Biochemist: A leucine on one of the target's helices lies under both CDR2 and CDR3 of the starting nanobody. The target is an HTH merR-type domain-containing protein from Bacillota, possibly just one domain of it.

Target sequence: MKGVTNIYSIKEAATITELSEHTIRYYTDMGLVPSLIRDKNNRRVFNQTSINWLTGIKNLRETGMSLEAIKHYISLCLLGDSTIKERADIIQSQKEKALVKLTEAQKRVAYLEKKSNTYQELINQKTASNDPLNPATWEEEAVLRNRT

Starting nanobody: EVQLQASGGGLVQAGGSLRLSCAASGRTFSDYIFAWFRQAPGKEREFVTAIFPDGSFTSYTDSVKGRFTISRDNAKNTVYLEMNSLKPEDTAVYYCATRRFDADNPFLGEKNFDYWGQGTQVTVSS

Structure prediction before any mutation:
Amino acid sequence: MKGVTNIYSIKEAATITELSEHTIRYYTDMGLVPSLIRDKNNRRVFNQTSINWLTGIKNLRETGMSLEAIKHYISLCLLGDSTIKERADIIQSQKEKALVKLTEAQKRVAYLEKKSNTYQELINQKTASNDPLNPATWEEEAVLRNRT
Amino acid sequence: EVQLQASGGGLVQAGGSLRLSCAASGRTFSDYIFAWFRQAPGKEREFVTAIFPDGSFTSYTDSVKGRFTISRDNAKNTVYLEMNSLKPEDTAVYYCATRRFDADNPFLGEKNFDYWGQGTQVTVSS
């Protein structure tokens, strides 16, 4: 599509990116958005390129990447093709970290599935005497804690 | 027409400081990106730092982070590079360059810069 480039207010950018206006102000004030434009009243205006930068920052933040590391990554992007290998290494490292977090989350789900199944057995057909999953029935002994 | 005059280079001992200036003429530069590049003897010219309009974005190559600071004074059409804690490996000819900011194409590779100063020599002795 050729023609007029769309321009967005900070409120519109917040809606599109699903970031708060406060967060967008923070990222632009930190110098993380290389395509930031300001109008004659010094208000932030955003085009599709700056929306794409904000979305990228959001996604990288959600993987746990620091703002300093994200700024470095953006600076490499701006240098062009000569930095493709470096950028790929950064993304691969972040992917590996995200996979570790996925594995940890899967372990949490498995634990809760076991507890849920035990409660379903108790509900469906079990005697409630000395319920093994209820710390209140152990009030004379010790508080059950997650032992990880 | 746009012309850039780089100055402020010189000989300094390791650990010392210098301030480079890049005076631009020929137009209003409020919507221009300014950058410093450097070229050591026998090496390719490399990116050092850049500053976007209004200082909205700055970038530094890793080897100068925390030691060099880029700034601009739009009233004087001048961009500065404060260089602190200088090392012998900072020895190079420093070039300022500029291009019009384009929000859709904000690349900082040297091929994207349209106007170049003549350079100023920085020599850092051990």

Structural biologist: That leucine is target L78, numbering each chain sequentially. All structures and effects here are computed, with no experimental confirmation. Each variant is compared with the template, the best design so far.

Biochemist: Take P106Y+L108D in CDR3. Both original residues rest against target L78, and L108 also hydrogen-bonds to it, backbone to backbone. Is the change neutral for binding?

Structural biologist: No, it's predicted to be very detrimental, with no reliable placement on the target. A charge beside L78 may be costly, but the substitutions aren't tested separately.

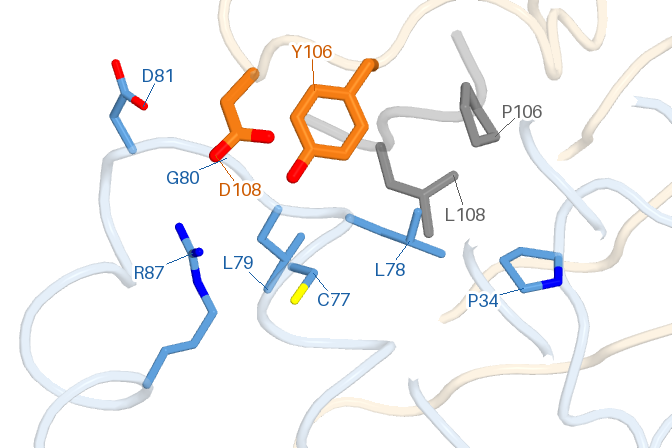
P106Y+L108D overlaid on the template's pose near target P34, L78 and L79, with old side chains gray, new ones orange and target residues blue. Each close-up shows one of several predicted models, with close polar atoms joined by dashes; the text goes by what most predictions agree on, which may be fewer bonds.

Biochemist: In CDR2, S59 hydrogen-bonds to target S75. Gain, loss or no change from S59W+P106Y?

Structural biologist: A large predicted loss. The docking is uncertain, so there are no trustworthy contacts to explain it.

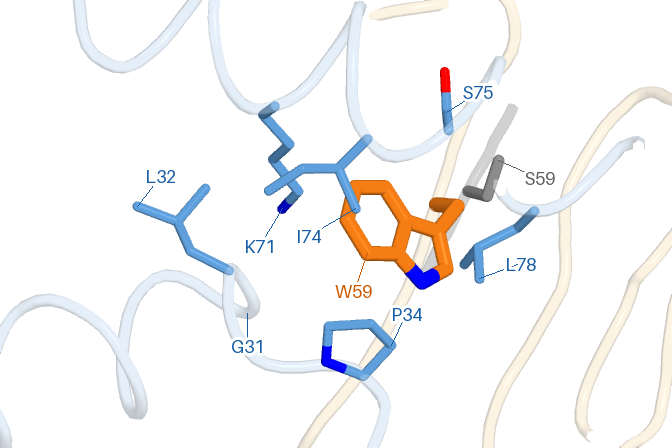
S59W with target P34, K71, I74, S75 and L78.

Biochemist: P106Y+F107M replaces two residues lying against target L78. Which binds more tightly, variant or template?

Structural biologist: Neither; they look equivalent in the prediction, and the template stays. Y106 reaches target P34, S35, T49 and L78 and hydrogen-bonds to W53, while M107 still meets L78. Binder D104 loses its hydrogen bond to target T49, perhaps offsetting the added contact.

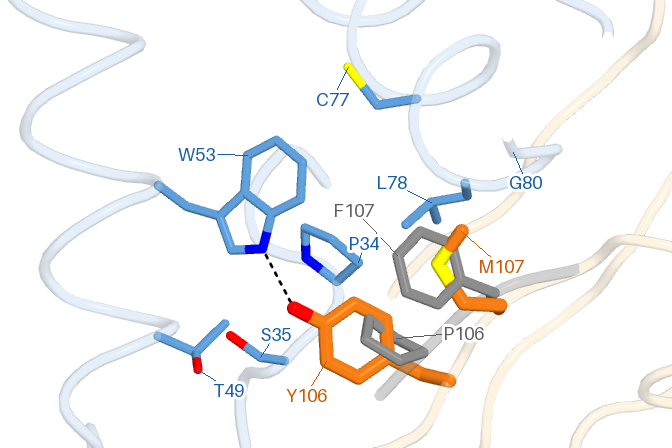
P106Y+F107M with target P34, S35, T49, W53 and L78.

Biochemist: In CDR3, A103 touches target S35 and I37, and D104 hydrogen-bonds to N47 and T49. Is A103L+D104P neutral?

Structural biologist: No, it's predicted to be detrimental, and the complex is uncertain. Proline cannot make aspartate's side-chain hydrogen bonds, and leucine may crowd the loop.

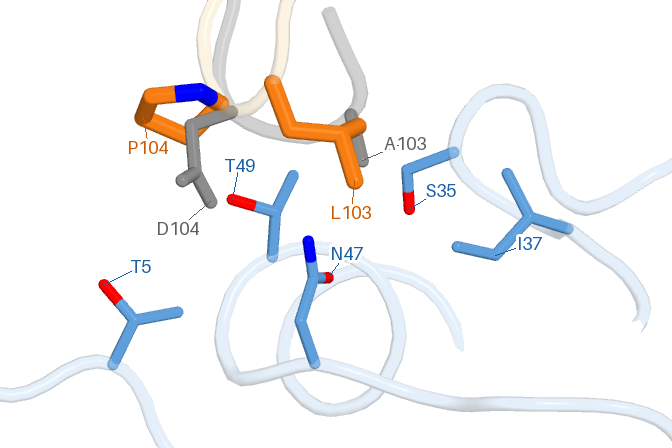
A103L+D104P with target S35, I37, N47 and T49.

Biochemist: F52 in CDR2 sits against target P34, and P106 against L78. Gain, loss or no change from F52W+P106L?

Structural biologist: A predicted loss, without a dependable binding mode. Both positions stay hydrophobic, so shape may be the trouble.

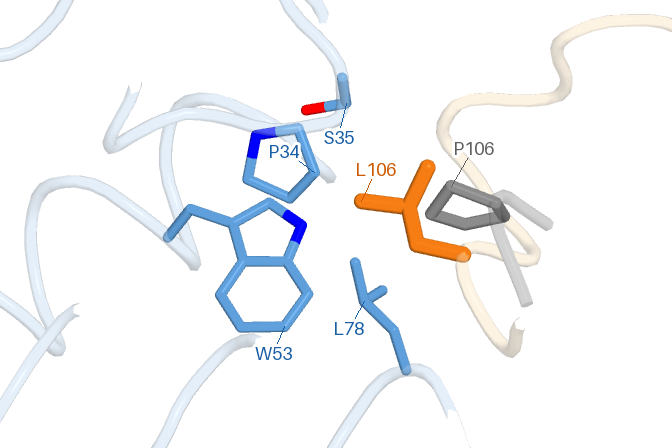
P106L overlaid on the template's pose near target P34, S35, W53 and L78.

Biochemist: S56 in CDR2 grazes target T28, G31, V33 and L36, N105 has no consistent partner, and F107 touches L78. Which binds better, S56G+N105D+F107S or the template?

Structural biologist: The template, by a wide predicted margin. The variant finds no convincing position. Serine may leave L78 poorly covered, though the other substitutions could contribute.

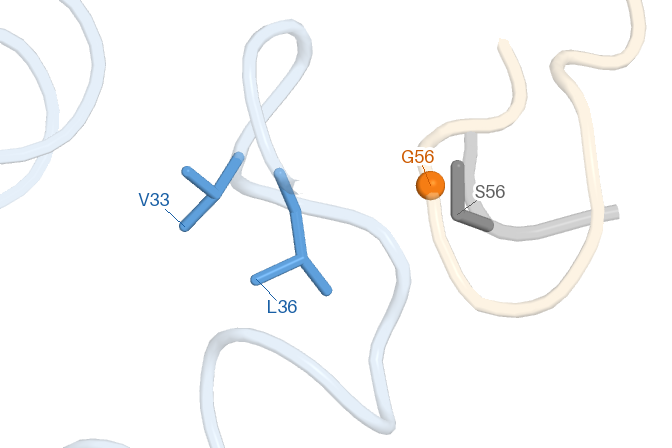
S56G with target V33 and L36.

Biochemist: F57 in CDR2 lies across target G31, L32, P34, I74 and L78, and S59 bonds to S75. Is F57I+S59W neutral?

Structural biologist: No, it's predicted to be beneficial and becomes the template. I57 only brushes target G31 and V33, while W59 covers L32, P34, K71, I74, S75 and L78. Binder D54 gains a salt bridge to target R38, and P106 reaches P34. The ring at 59 seems to inherit much of F57's hydrophobic patch. Competition for that space might explain why W59 fared badly earlier, with F57 present, though that variant also carried Y106.

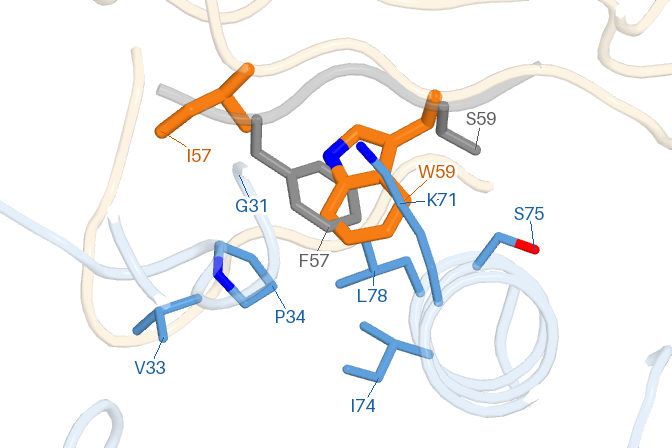
F57I+S59W with target G31, V33, P34, K71, I74, S75 and L78.

Biochemist: Now I57T+W59F, replacing that lightly engaged isoleucine and the broadly engaged tryptophan. Gain, loss or no change?

Structural biologist: A predicted gain, and it's carried forward. T57 settles against target G31, and F59 keeps the tryptophan's partners except L32. Binder A103 gains a backbone hydrogen bond to target S35, while the D54 salt bridge disappears. The smaller ring may fit better, or threonine may suit the patch's edge.

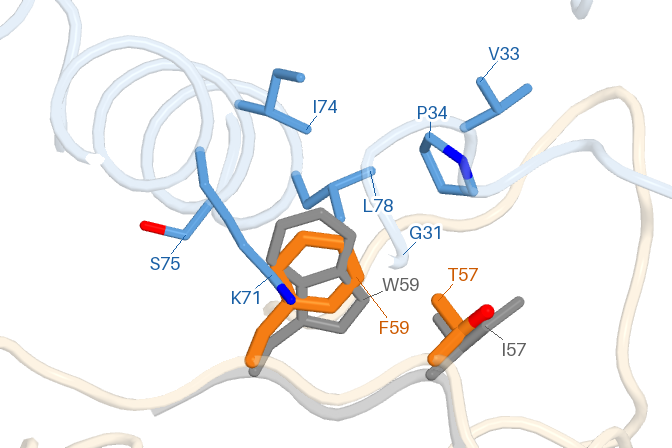
I57T+W59F with target G31, V33, P34, K71, I74, S75 and L78.

Biochemist: F52 meets target P34, F59 covers the patch around I74 and L78, and D104 bonds to N47 and T49. Which is tighter, F52V+F59T+D104L or the template?

Structural biologist: The template is predicted to be far tighter, and the variant has no reliable docking. Two rings and a polar group go at once, so I can't apportion the loss.

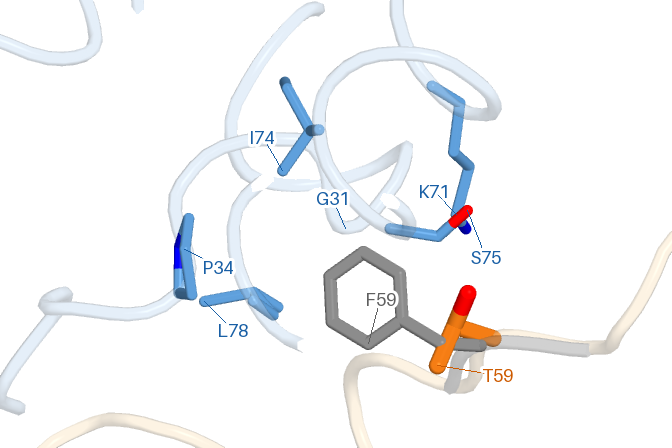
F59T overlaid on the template's pose near target P34, K71, I74, S75 and L78.

Biochemist: Is F59K+F101S neutral? F59 covers that same patch, and F101 in CDR3 touches target S35.

Structural biologist: No, it's predicted to be strongly detrimental, with the placement unresolved. Lysine would bring positive charge onto a largely nonpolar surface beside target K71, a plausible cost, but the ring at 101 is gone too.

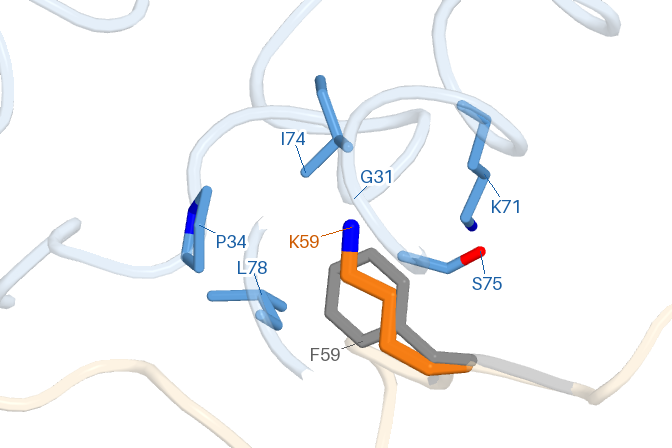
F59K overlaid on the template's pose near target P34, K71, I74, S75 and L78.

Biochemist: F52Y+D104S alters the ring against target P34 and the aspartate bonded to N47 and T49. Gain, loss or no change?

Structural biologist: A large predicted loss. Y52 still meets P34, but S104 hardly reaches N47 and T49, and binder A103 loses its backbone bond to target S35. Weaker polar anchoring may be responsible, though the tyrosine hydroxyl isn't ruled out.

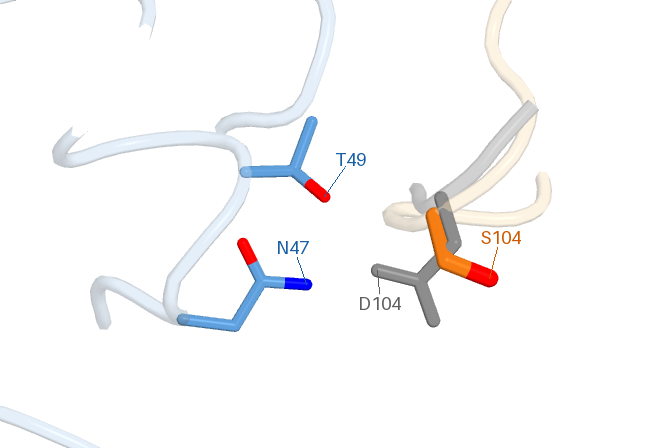
D104S with target N47 and T49.

Biochemist: A103 touches target S35 and I37, with a backbone bond to S35. P106 meets P34 and L78, and F107 meets L78. Which binds more tightly, A103S+P106Y+F107M or the template?

Structural biologist: The variant, by prediction, so it becomes the template. S103 keeps I37, gives up S35 and hydrogen-bonds to target N47. Y106 spreads over P34, S35, T49, W53 and L78, hydrogen-bonding to W53, and M107 stays on L78. Binder F101 shifts from target S35 to I37, and D104 loses both hydrogen bonds, so S103 and Y106 may be taking over the polar anchoring. P106Y+F107M looked neutral before, but CDR2 has changed since, so serine can't take sole credit.

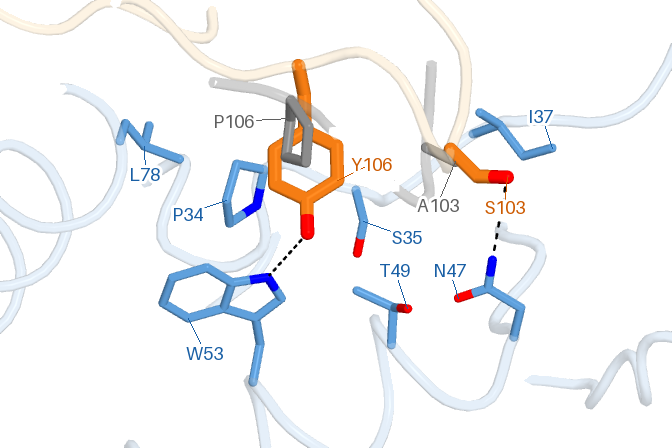
A103S+P106Y with target P34, S35, I37, N47, T49, W53 and L78.

Biochemist: D102 skims target I37, while S103 touches it and bonds to N47. Is D102F+S103T neutral?

Structural biologist: No, it's predicted to be detrimental. F102 finds no lasting partner, and T103 keeps I37 but loses the N47 bond. Binder F101 regains target S35, while Y106 stops packing against W53. I suspect a small shift of the loop.

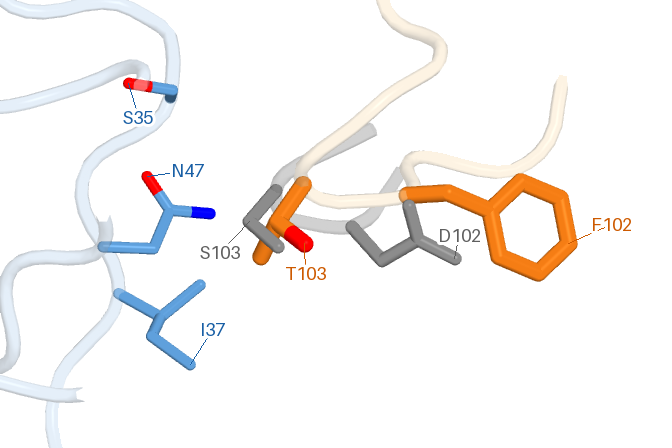
D102F+S103T with target S35, I37 and N47.

Biochemist: F59 now covers target K71, I74, S75 and L78, F101 touches I37, and Y106 spans the surface around W53. Gain, loss or no change from F59L+F101L+Y106E?

Structural biologist: A large predicted loss, with no credible arrangement of the complex. Three aromatic rings disappear together, and glutamate probably suits the partly hydrophobic surface near W53 poorly.

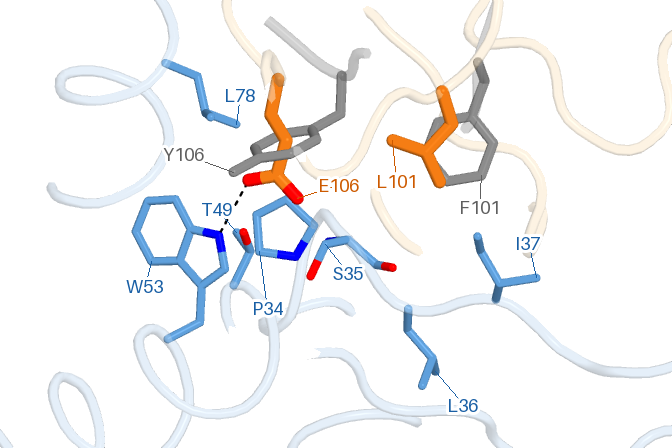
F101L+Y106E with target P34, S35, I37, T49, W53 and L78.

Biochemist: Y106L+L108I replaces the tyrosine bonded to target W53 and the leucine lying against L78. Which is tighter, variant or template?

Structural biologist: The prediction favors the template. I108 preserves both the packing and the backbone bond with L78, and binder F101 picks up target S35, but L106 reaches only P34 and S35. Losing tyrosine's reach and hydroxyl is the likelier cause.

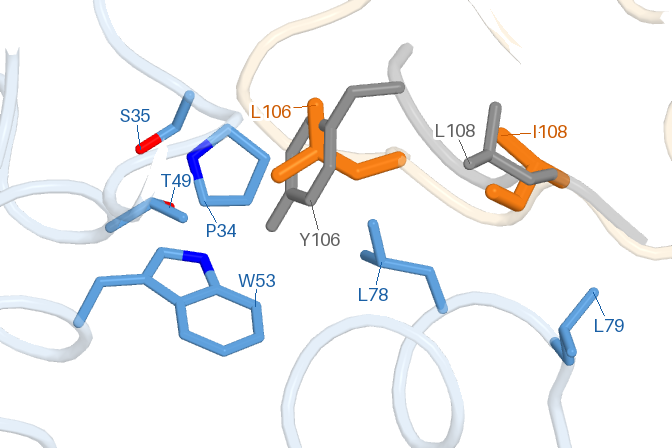
Y106L+L108I with target P34, S35, T49, W53 and L78.

Biochemist: D102Q+S103D again changes the residue skimming target I37 and the serine that meets I37 and N47. Is it neutral?

Structural biologist: No, it's predicted to be very detrimental. Q102 has no stable contact, and D103 bonds to N47 but leaves I37. Again binder F101 regains target S35 and Y106 loses its packing against W53. The N47 bond alone seems insufficient, and since both variants here also remove D102, that residue may help shape the loop.

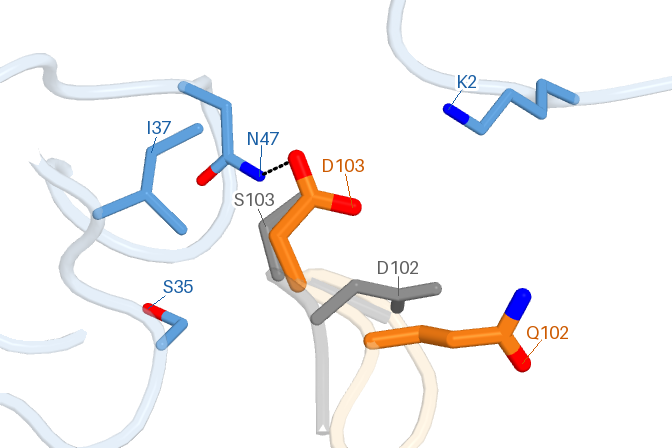
D102Q+S103D with target S35, I37 and N47.

Biochemist: Which design comes out best overall?

Structural biologist: The one carrying F57T+S59F+A103S+P106Y+F107M. Its modelled interface is confident, and it's predicted to bind far better than the start.

Final sequence: EVQLQASGGGLVQAGGSLRLSCAASGRTFSDYIFAWFRQAPGKEREFVTAIFPDGSTTFYTDSVKGRFTISRDNAKNTVYLEMNSLKPEDTAVYYCATRRFDSDNYMLGEKNFDYWGQGTQVTVSS

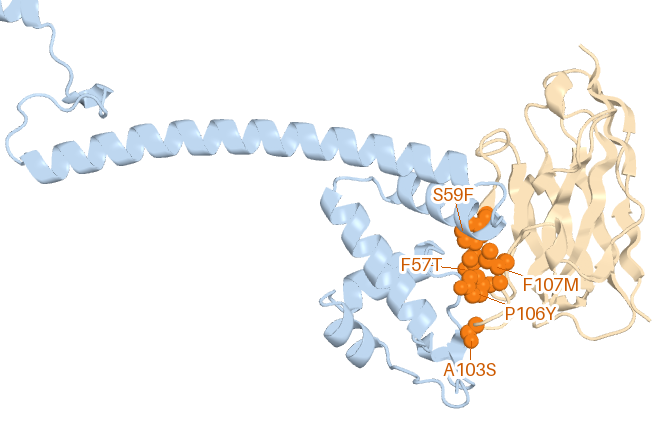
The whole final complex, with the target pale blue, the binder pale orange and side chains that differ from the start as orange spheres.

Biochemist: So what does this target want from a binder?

Structural biologist: The predictions favor hydrophobic cover around target L78. That means an aromatic ring at binder 59, also lying over target K71, I74 and S75, paired with a smaller residue such as threonine at 57. Binder 107 and 108 are nonpolar, with the backbone of 108 bonded to L78.

In that setting they favor tyrosine at binder 106, reaching target W53, and serine at 103, meeting both I37 and N47. Binder F52 and F101 stay against target P34 and I37, respectively. At the edges, framework F47 touches target L79, framework D62 bonds to H72, and the backbone of binder T58 bonds to K71.

The predictions argue against charges at binder 59, 106 or 108, a small polar residue at 107, and casual replacement of F52, D102 or D104. Every variant combines substitutions, so those cautions are inferences about individual positions.